# Designing an antibody Fv against a copper-transporting P-type ATPase

Target, copper-transporting P-type ATPase: MSETVLKIEGMTCMHCKMNVEKALKGVAGVTNAQVDLGKNEAVVSGSASRDEMAKAVAAAGYKVAG

Starting Fv, with heavy (HC) and light (LC) chains each numbered sequentially: VH: QVQLVQSGAEVKKPGSSVKVSCKASGGSFLNTYFSWVRQAPGQGLEYLGEVDASDGDTNYNKKFKGRVTITADKSTSTAYMELSSLRSEDTAVYYCARLVLGPGGPPDFKFYWGQGTMVTVSS VL: DVVMTQSPLSLPVTLGQPASISCRSSQSLSTEDEKTEFNWFQQRPGQSPRRLIYKTSNRDSGVPDRFSGSGSGTDFTLKISRVEAEDVGVYYCMQMLHAPPTFGQGTKLEIK

Here is the predicted structure of the unmutated complex.
């Protein structure tokens, strides 16, 4: 089980955190997703690819940096 | 124009429950969250919790854990807040608010407030 | 929970004079990109609250430009450059970076 750290632009509040976490948890292979608003990061557990996670975050209205 | 219309005032005894409704009308019925905030007489504002109208997921202030239930009915565009085991300290005006989090990013956070519902808890 | 502390709690002001309201949070409301949803609300007597400022410094629709917000970290300020009679009411700050959202105690602005 691996962890991936995503830098995410556009998260300004607790509702942003909830929406991004829901989007990531909907990706096949994700077992957990935890946003840290202070760091502008999400820590994601599981086997999902970075590209798939970035697409889900974009669909929720945010952007994975890098 | 979005309007939020709440149910009428209630008088309740300690130990009972109250359920307040909040109907969204006018403008878009697509809501991200319905939030509930109360204000005791002469006091400030206090958040109770919210529901994500799209999936029914909730978020509660832990101060009210176990006593508050917040739901939404998409078919009627109505949110509900139920507060149980009422105490005299629960006497307050209860406001619903609609928070819209748009795909265009952070500036789309809007607060639309209902007119408030007075709930009086007295023995 | 994040405690929001406003000062002053009572603010008598002469018409046409400036007013300033401070809000201090018990935890930093900064992110690495320094953006956060910090709000100011106005509640006129007998009315529901109305948002004045979002994201620290942005005026909401229909809010006069005599209202301005500023701040970062733990210290935030709402300023009214020239107080008018319609500005009477109670002003609240609110943070929604950390769950649950929390409000300051309110500052009652009155014309003296």
């Amino acid at each position: 089980m691996s962890e991936t750290v995503l830098k995410i632009e556009g998260m300004t509040c607790m509702h942003c955190k909830m929406n991004v976490e829901k989007a990531l948890k909907g990706v096949a292979g994700v077992t957990n997703a935890q946003v840290d608003l202070g760091k502008n990061e999400a820590v994601v557990s599981g086997s999902a690819s970075r590209d798939e996670m970035a697409k889900a975050v974009a669909a929720a209205g945010y952007k994975v940096a890098g | 124009q979005v309007q939020l219309v709440q149910s009428g005032a209630e008088v309740k005894k300690p130990g009972s429950s109250v359920k307040v409704s909040c109907k969204a009308s006018g403008g878009s019925f697509l809501n991200t969250y319905f939030s509930w905030v109360r204000q005791a007489p002469g006091q400030g504002l206090e958040y109770l919790g919210e529901v994500d109208a799209s999936d029914g997921d909730t978020n509660y202030n832990k101060k009210f854990k176990g006593r508050v239930t917040i739901t939404a009915d998409k078919s009627t565009s109505t949110a509900y807040m139920e507060l149980s085991s009422l105490r005299s300290e629960d006497t307050a005006v209860y406001y619903c608010a609609r928070l819209v989090l748009g795909p265009g990013g952070p500036p789309d956070f809007k607060f639309y407030w209902g007119q408030g519902t007075m709930v009086t808890v007295s023995s | 929970d994040v405690v929001m502390t406003q000062s002053p709690l009572s603010l008598p002001v002469t018409l046409g004079q400036p007013a300033s309201i401070s809000c201090r949070s018990s935890q930093s409301l900064s992110t690495e990109d320094e953006k956060t949803e910090f709000n100011w609300f106005q509640q006129r007597p007998g009315q529901s609250p109305r948002r004045l400022i979002y994201k620290t410094s942005n005026r909401d629709s229909g809010v006069p430009d005599r209202f301005s917000g500023s701040g970062s970290g733990t210290d935030f300020t709402l300023k009214i450059s020239r107080v008018e009679a319609e500005d009477v009411g109670v002003y609240y700050c609110m943070q929604m970076l950390h769950a649950p959202p929390t409000f300051g105690q309110g500052t009652k602005l009155e014309i003296k």

All structures and outcomes here are computed predictions of the interface, not measurements.

## Contacts around target H15, K22 and T12

Round 1. What does HC E50Y with LC T31Q/K55N/P101M do to the starting design?

Result: The variant ranks far lower. Originally, HC E50 hydrogen-bonds to target H15, while LC T31, K55 and P101 rest against target G38, T12 and M14, respectively. Tyrosine may crowd the histidine, but the variant cannot be placed reliably, so the cause is unknown.

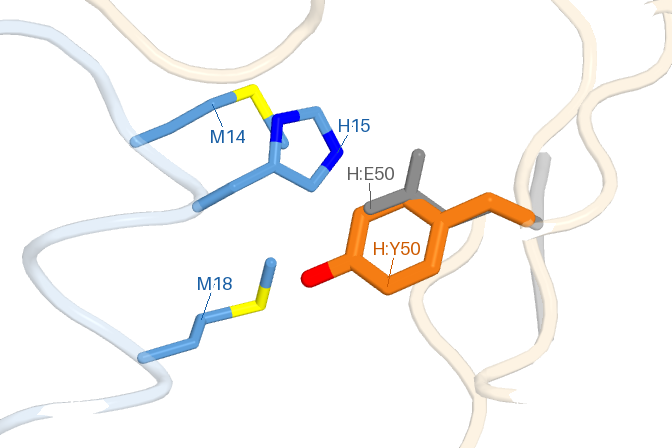
HC E50Y is overlaid on the earlier pose near target M14, H15 and M18, with the old side chain gray, the new orange and the target blue. Here and below, any dashes link polar atoms that lie close in one sampled model; the discussion ignores those that don't recur across predictions.

Round 2. How does HC D55N/F109Y compare with the current lead, still the starting design?

Result: It is predicted to impair binding severely. HC D55 forms a salt bridge with target K22, whereas HC F109 has no stable contact. Losing the charge plausibly hurts, though no dependable pose emerges to show it.

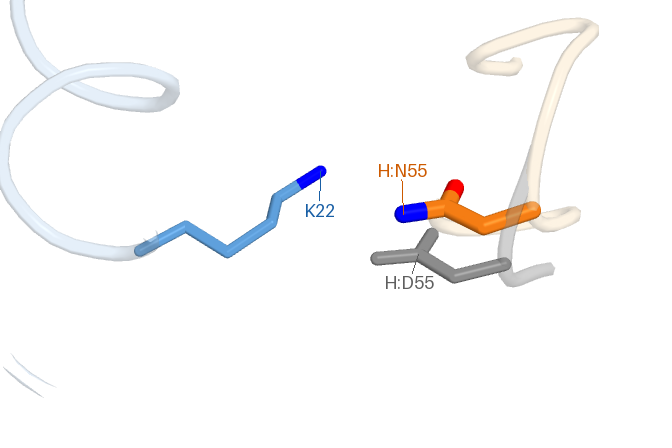
HC D55N is shown with target K22.

Round 3. What follows from HC Y33F with LC E37Y?

Result: The modelled interaction gets weaker. HC F33 keeps tyrosine's packing on target H15 and M18 and touches N19, but lacks the hydroxyl that hydrogen-bonds to it. LC Y37 trades a backbone bond to target T12 for packing on M11, T12, C13 and L37, plus hydrogen bonds to N40 and the L37 backbone. The pose shifts, bringing HC N31 to target A60 and drawing HC L101 off target H15. The new contacts apparently fail to repay those lost.

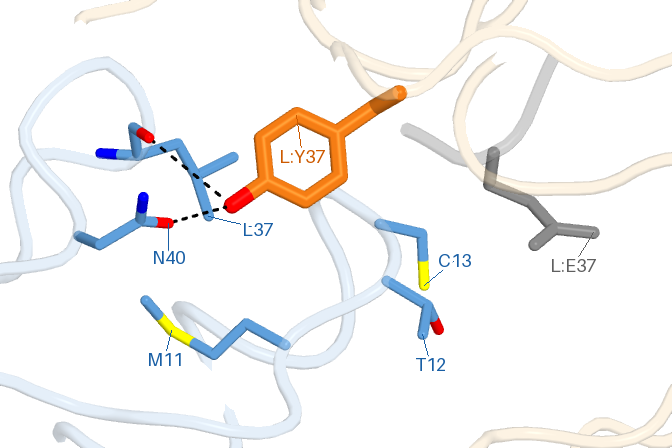
LC E37Y is shown with target M11, T12, C13, L37 and N40.

Round 4. Where does HC D52E/D57N/L101F rank?

Result: It ranks below the current lead. HC E52 preserves the salt bridge to target K22, but neutral HC N57 loses its hold on that lysine. HC L101 lies against target H15 and C16, whereas phenylalanine only grazes H15 and N19. Either loss could contribute.

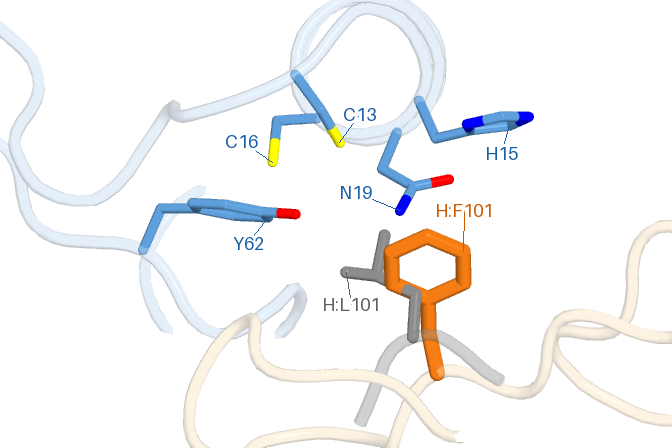
HC L101F is shown with target C13, H15, C16, N19 and Y62.

Round 5. What about HC D55E/L101F with LC E32S?

Result: This combination is inferior by the score. HC E55 keeps its charge yet scarcely meets target K22, suggesting that length matters too. HC F101 packs against target H15 but not C16. LC S32 hydrogen-bonds to target N40, replacing glutamate's salt bridge to K7, backbone bond to G38 and packing on K39. LC T31 also leaves target G38.

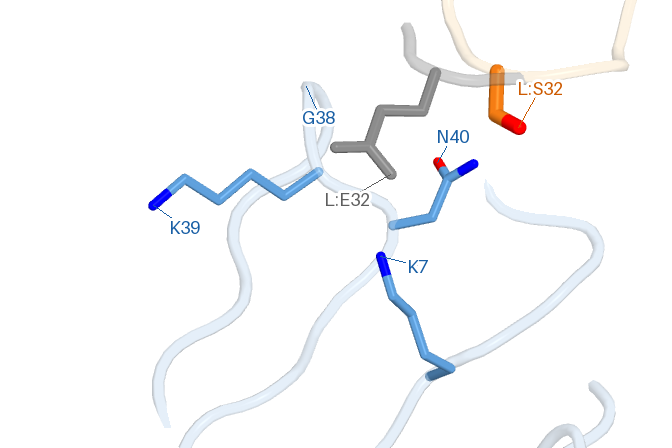
LC E32S is shown with target K7, G38, K39 and N40.

Round 6. How does HC D57G/F109G with LC E37L fare?

Result: It is predicted to be highly damaging. Glycine removes the HC D57 carboxylate that pairs with target K22 and may loosen both heavy-chain loops. LC E37 bonds to target T12 through its backbone, as leucine could in principle, but the new arrangement is too uncertain to read.

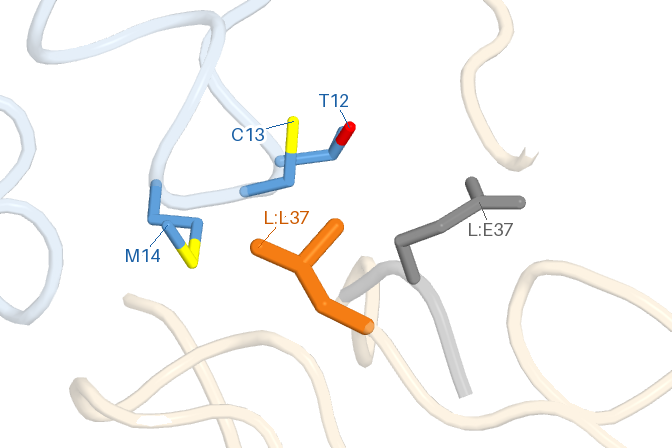
LC E37L is overlaid on the earlier pose near target T12, C13 and M14.

Round 7. What is the effect of HC Y33H/D57Y with LC T36N?

Result: The modelled interaction gets much weaker. The substitutions replace the tyrosine that meets target H15, M18 and N19, an aspartate paired with target K22, and a threonine that brushes target T12. With no trustworthy pose, their separate effects remain unresolved.

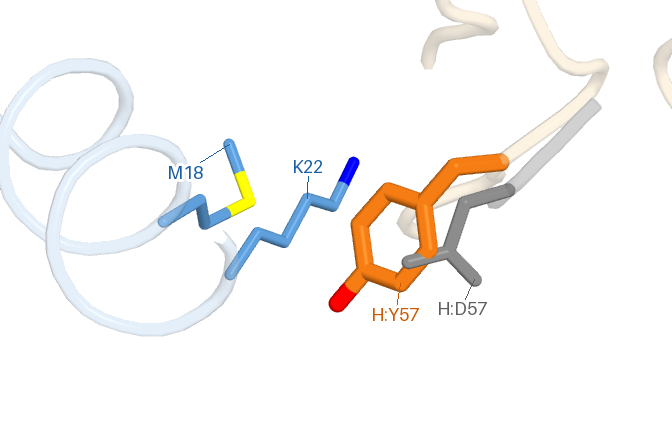
HC D57Y is overlaid on the earlier pose near target M18 and K22.

## CDR-H3 and the light-chain loops

Round 8. What happens with HC L101Q and LC A99S?

Result: The pair is predicted to improve binding and becomes the current lead. In CDR-H3, HC Q101 exchanges leucine's packing on target H15 and C16 for a hydrogen bond to N19, whose amide is a natural partner for glutamine. In CDR-L3, LC S99 touches target M14 just as alanine does. The new bond is a plausible explanation, although neither substitution is tested alone.

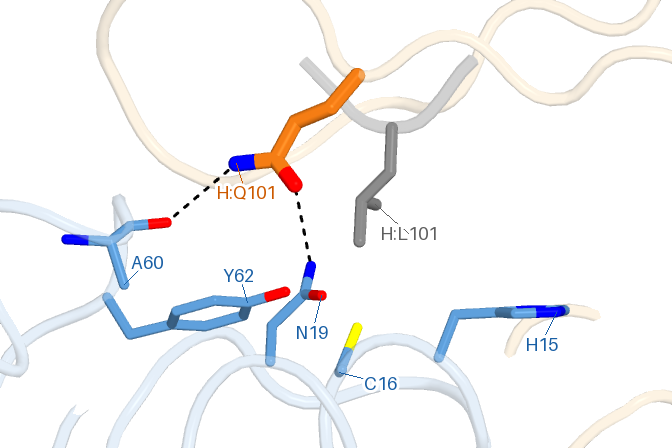
HC L101Q is shown with target H15, C16, N19, A60 and Y62.

Round 9. How does this lead respond to LC T31N/M96L/L97W?

Result: The variant ranks higher, and all three substitutions carry forward. LC N31 stays against target G38 and adds hydrogen bonds to N40 and the L37 backbone. LC W97 extends leucine's packing on target L37 to T12. LC L96 loses methionine's contact with target C13 but keeps the backbone bond to M14. The amide and the broad ring may together outweigh LC E32's departure from target K7, G38 and K39.

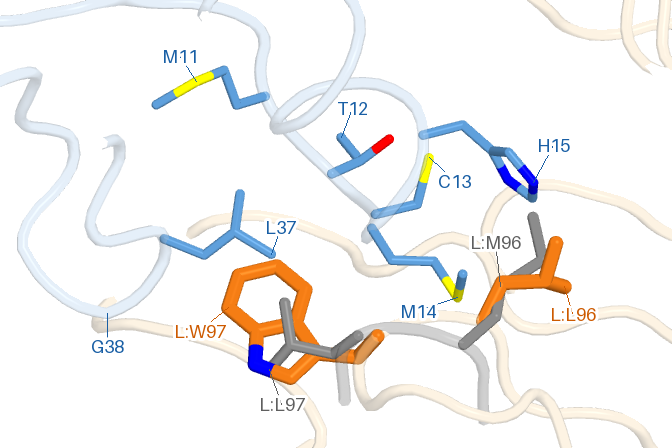
LC M96L/L97W is shown with target M11 through H15, L37 and G38.

Round 10. What comes of HC V100L/P103L/G105L with LC E32S?

Result: The modelled interaction gets stronger, making this the current lead. HC L105 settles against target G61, which glycine hardly reaches, perhaps covering exposed loop backbone. The other substituted positions have no persistent target contact before or after, so any contribution is probably indirect. Unlike in round 5, LC E32 has no salt bridge left to lose.

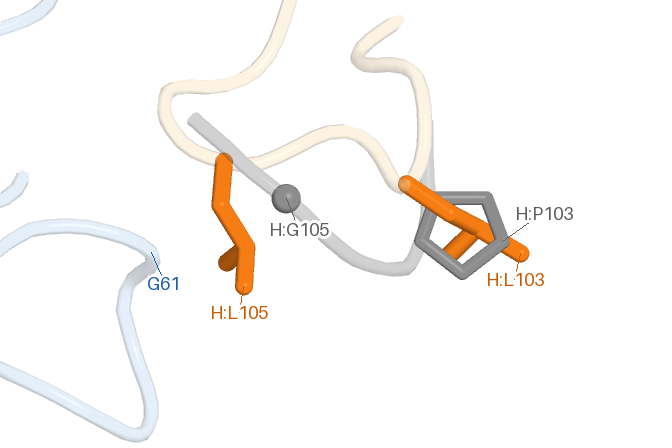
HC P103L/G105L is shown with target G61.

Round 11. What does HC F111Y with LC K35E/P101S do?

Result: The rank is essentially unchanged, and the lead stays. LC S101 only skims target M14, where proline packs. LC position 35 remains marginal to target T12, and HC position 111 stays out of contact. HC Q101 gains contacts with target A60 and Y62 while HC L105, P106 and P107 shed contacts with target G61 or Y62, possibly an even trade.

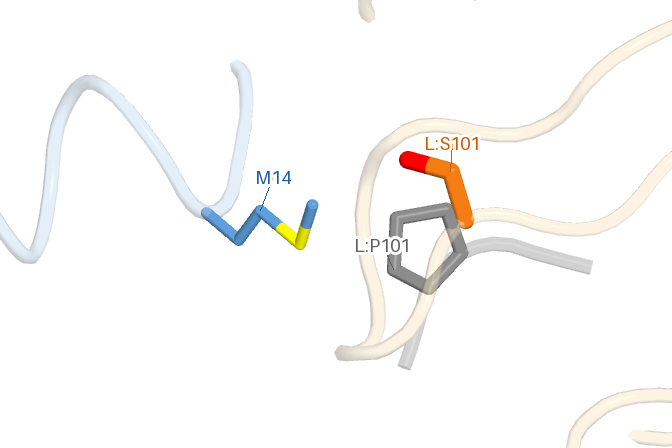
LC P101S is shown with target M14.

## The surroundings of target M14 and H15, and the interface rim

Round 12. How does HC E50Q/P106L with LC S99R compare?

Result: It is far inferior by the score. HC Q50 still hydrogen-bonds to target H15 but loses glutamate's packing and charge. HC L106 stays on target G10 and gains a backbone bond to G61, while both it and HC P107 leave target Y62. LC R99 still touches target M14. Lost packing, a looser loop or added positive charge near a lysine-bearing helix could each matter.

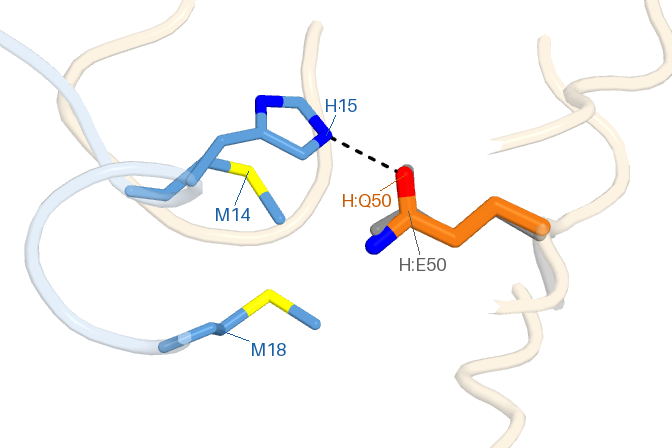
HC E50Q is shown with target M14, H15 and M18.

Round 13. Where does HC F111Y with LC F38L land?

Result: It is predicted to impair binding. Neither position holds a lasting target contact before or after. Elsewhere, LC N31 loses its bond to the target L37 backbone and LC K55 meets target T12. The smaller leucine might support CDR-L1 less well, but direct contacts do not explain the drop.

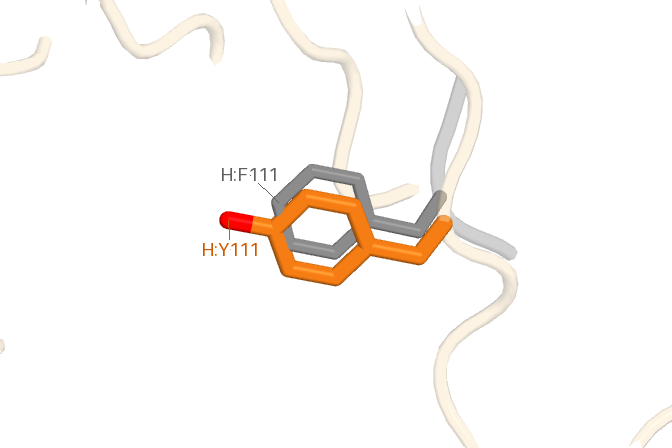
HC F111Y is shown with no target residue close enough to draw.

Round 14. What follows from HC Y33V/N59L/L99Q with LC E37D?

Result: The design ranks far lower and adopts a different pose. HC V33 meets target M14 and M18, abandoning H15 and N19. HC position 59 moves from the edge of target M14 onto C13. HC Q99 hydrogen-bonds to target H15 instead of packing against it. LC D37 also bonds to that histidine, leaving target T12 and C13. These polar contacts seem a poor replacement for the original fit.

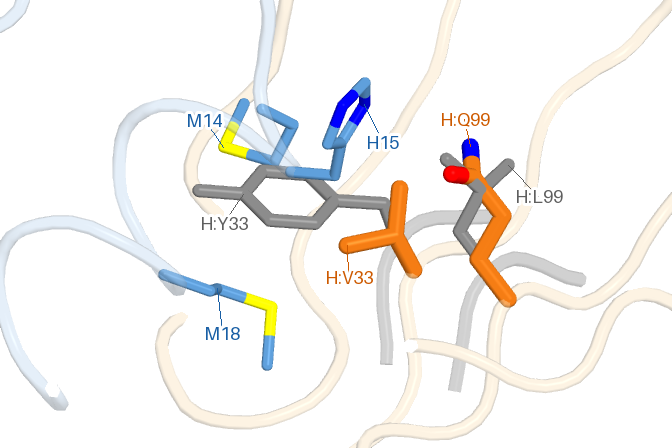
HC Y33V/L99Q is shown near target M14, H15 and M18, with the old binder overlaid on the new pose.

Round 15. What happens with HC D108T and LC K35E?

Result: The pair is predicted to be tolerated, with no clear gain, and is not kept. HC position 108 remains without a stable contact, and LC position 35 brushes target T12 with either charge. HC L105 slides toward target E9 and G10, and HC Q101 bonds to the target A60 backbone, perhaps offsetting lost packing on G61 and Y62.

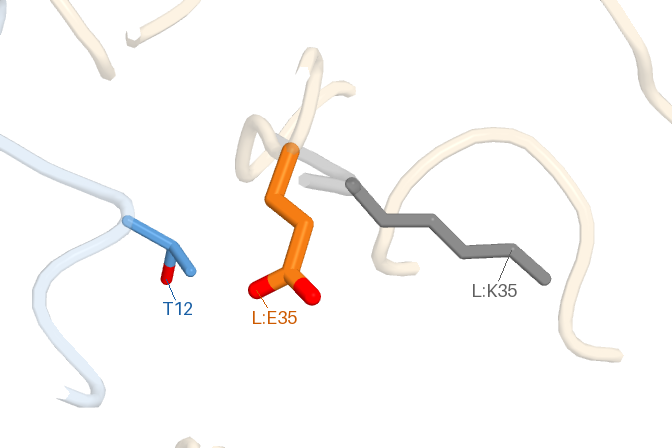
LC K35E is shown with target T12.

## The whole interface

The best design is that of round 10, carrying HC V100L/L101Q/P103L/G105L and LC T31N/E32S/M96L/L97W/A99S. It ranks far above the start, and its interface is predicted with moderate confidence.

Final sequence: VH: QVQLVQSGAEVKKPGSSVKVSCKASGGSFLNTYFSWVRQAPGQGLEYLGEVDASDGDTNYNKKFKGRVTITADKSTSTAYMELSSLRSEDTAVYYCARLLQGLGLPPDFKFYWGQGTMVTVSS VL: DVVMTQSPLSLPVTLGQPASISCRSSQSLSNSDEKTEFNWFQQRPGQSPRRLIYKTSNRDSGVPDRFSGSGSGTDFTLKISRVEAEDVGVYYCMQLWHSPPTFGQGTKLEIK

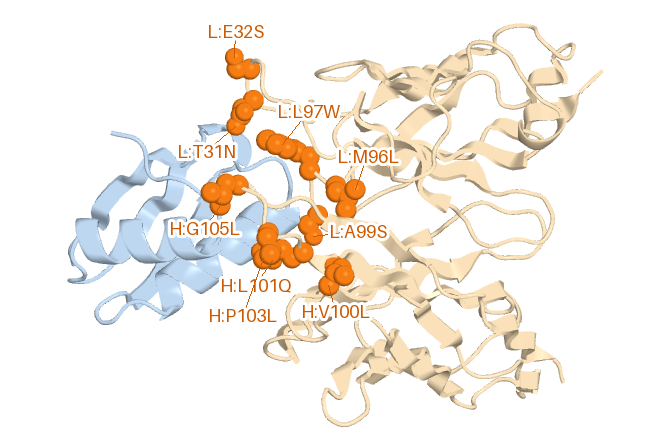
The final complex has the target in pale blue and the binder in pale orange, with side chains that differ from the start as orange spheres.

Because substitutions always come in groups, preferences at single positions are inferences. On the target helix, the predictions favor HC E50 and nonpolar HC L99 and F109 around target H15, hydrogen bonds from HC Y33 and Q101 to target N19, and acidic HC D52, D55 and D57 around target K22.

On the light chain, they favor backbone bonds from LC E37 and L96 to target T12 and M14, compact LC S99 and P101 beside target M14, an amide at LC 31 for target L37 and N40, and a broad aromatic at LC 97 over target T12 and L37. Nonpolar HC L105, P106 and P107 cover the target's G10, G61 and Y62 patch.

The predictions argue against removing the acids facing target H15 and K22, replacing HC Y33 or LC E37, placing phenylalanine at HC 101, and adding contacts at the expense of the established pose.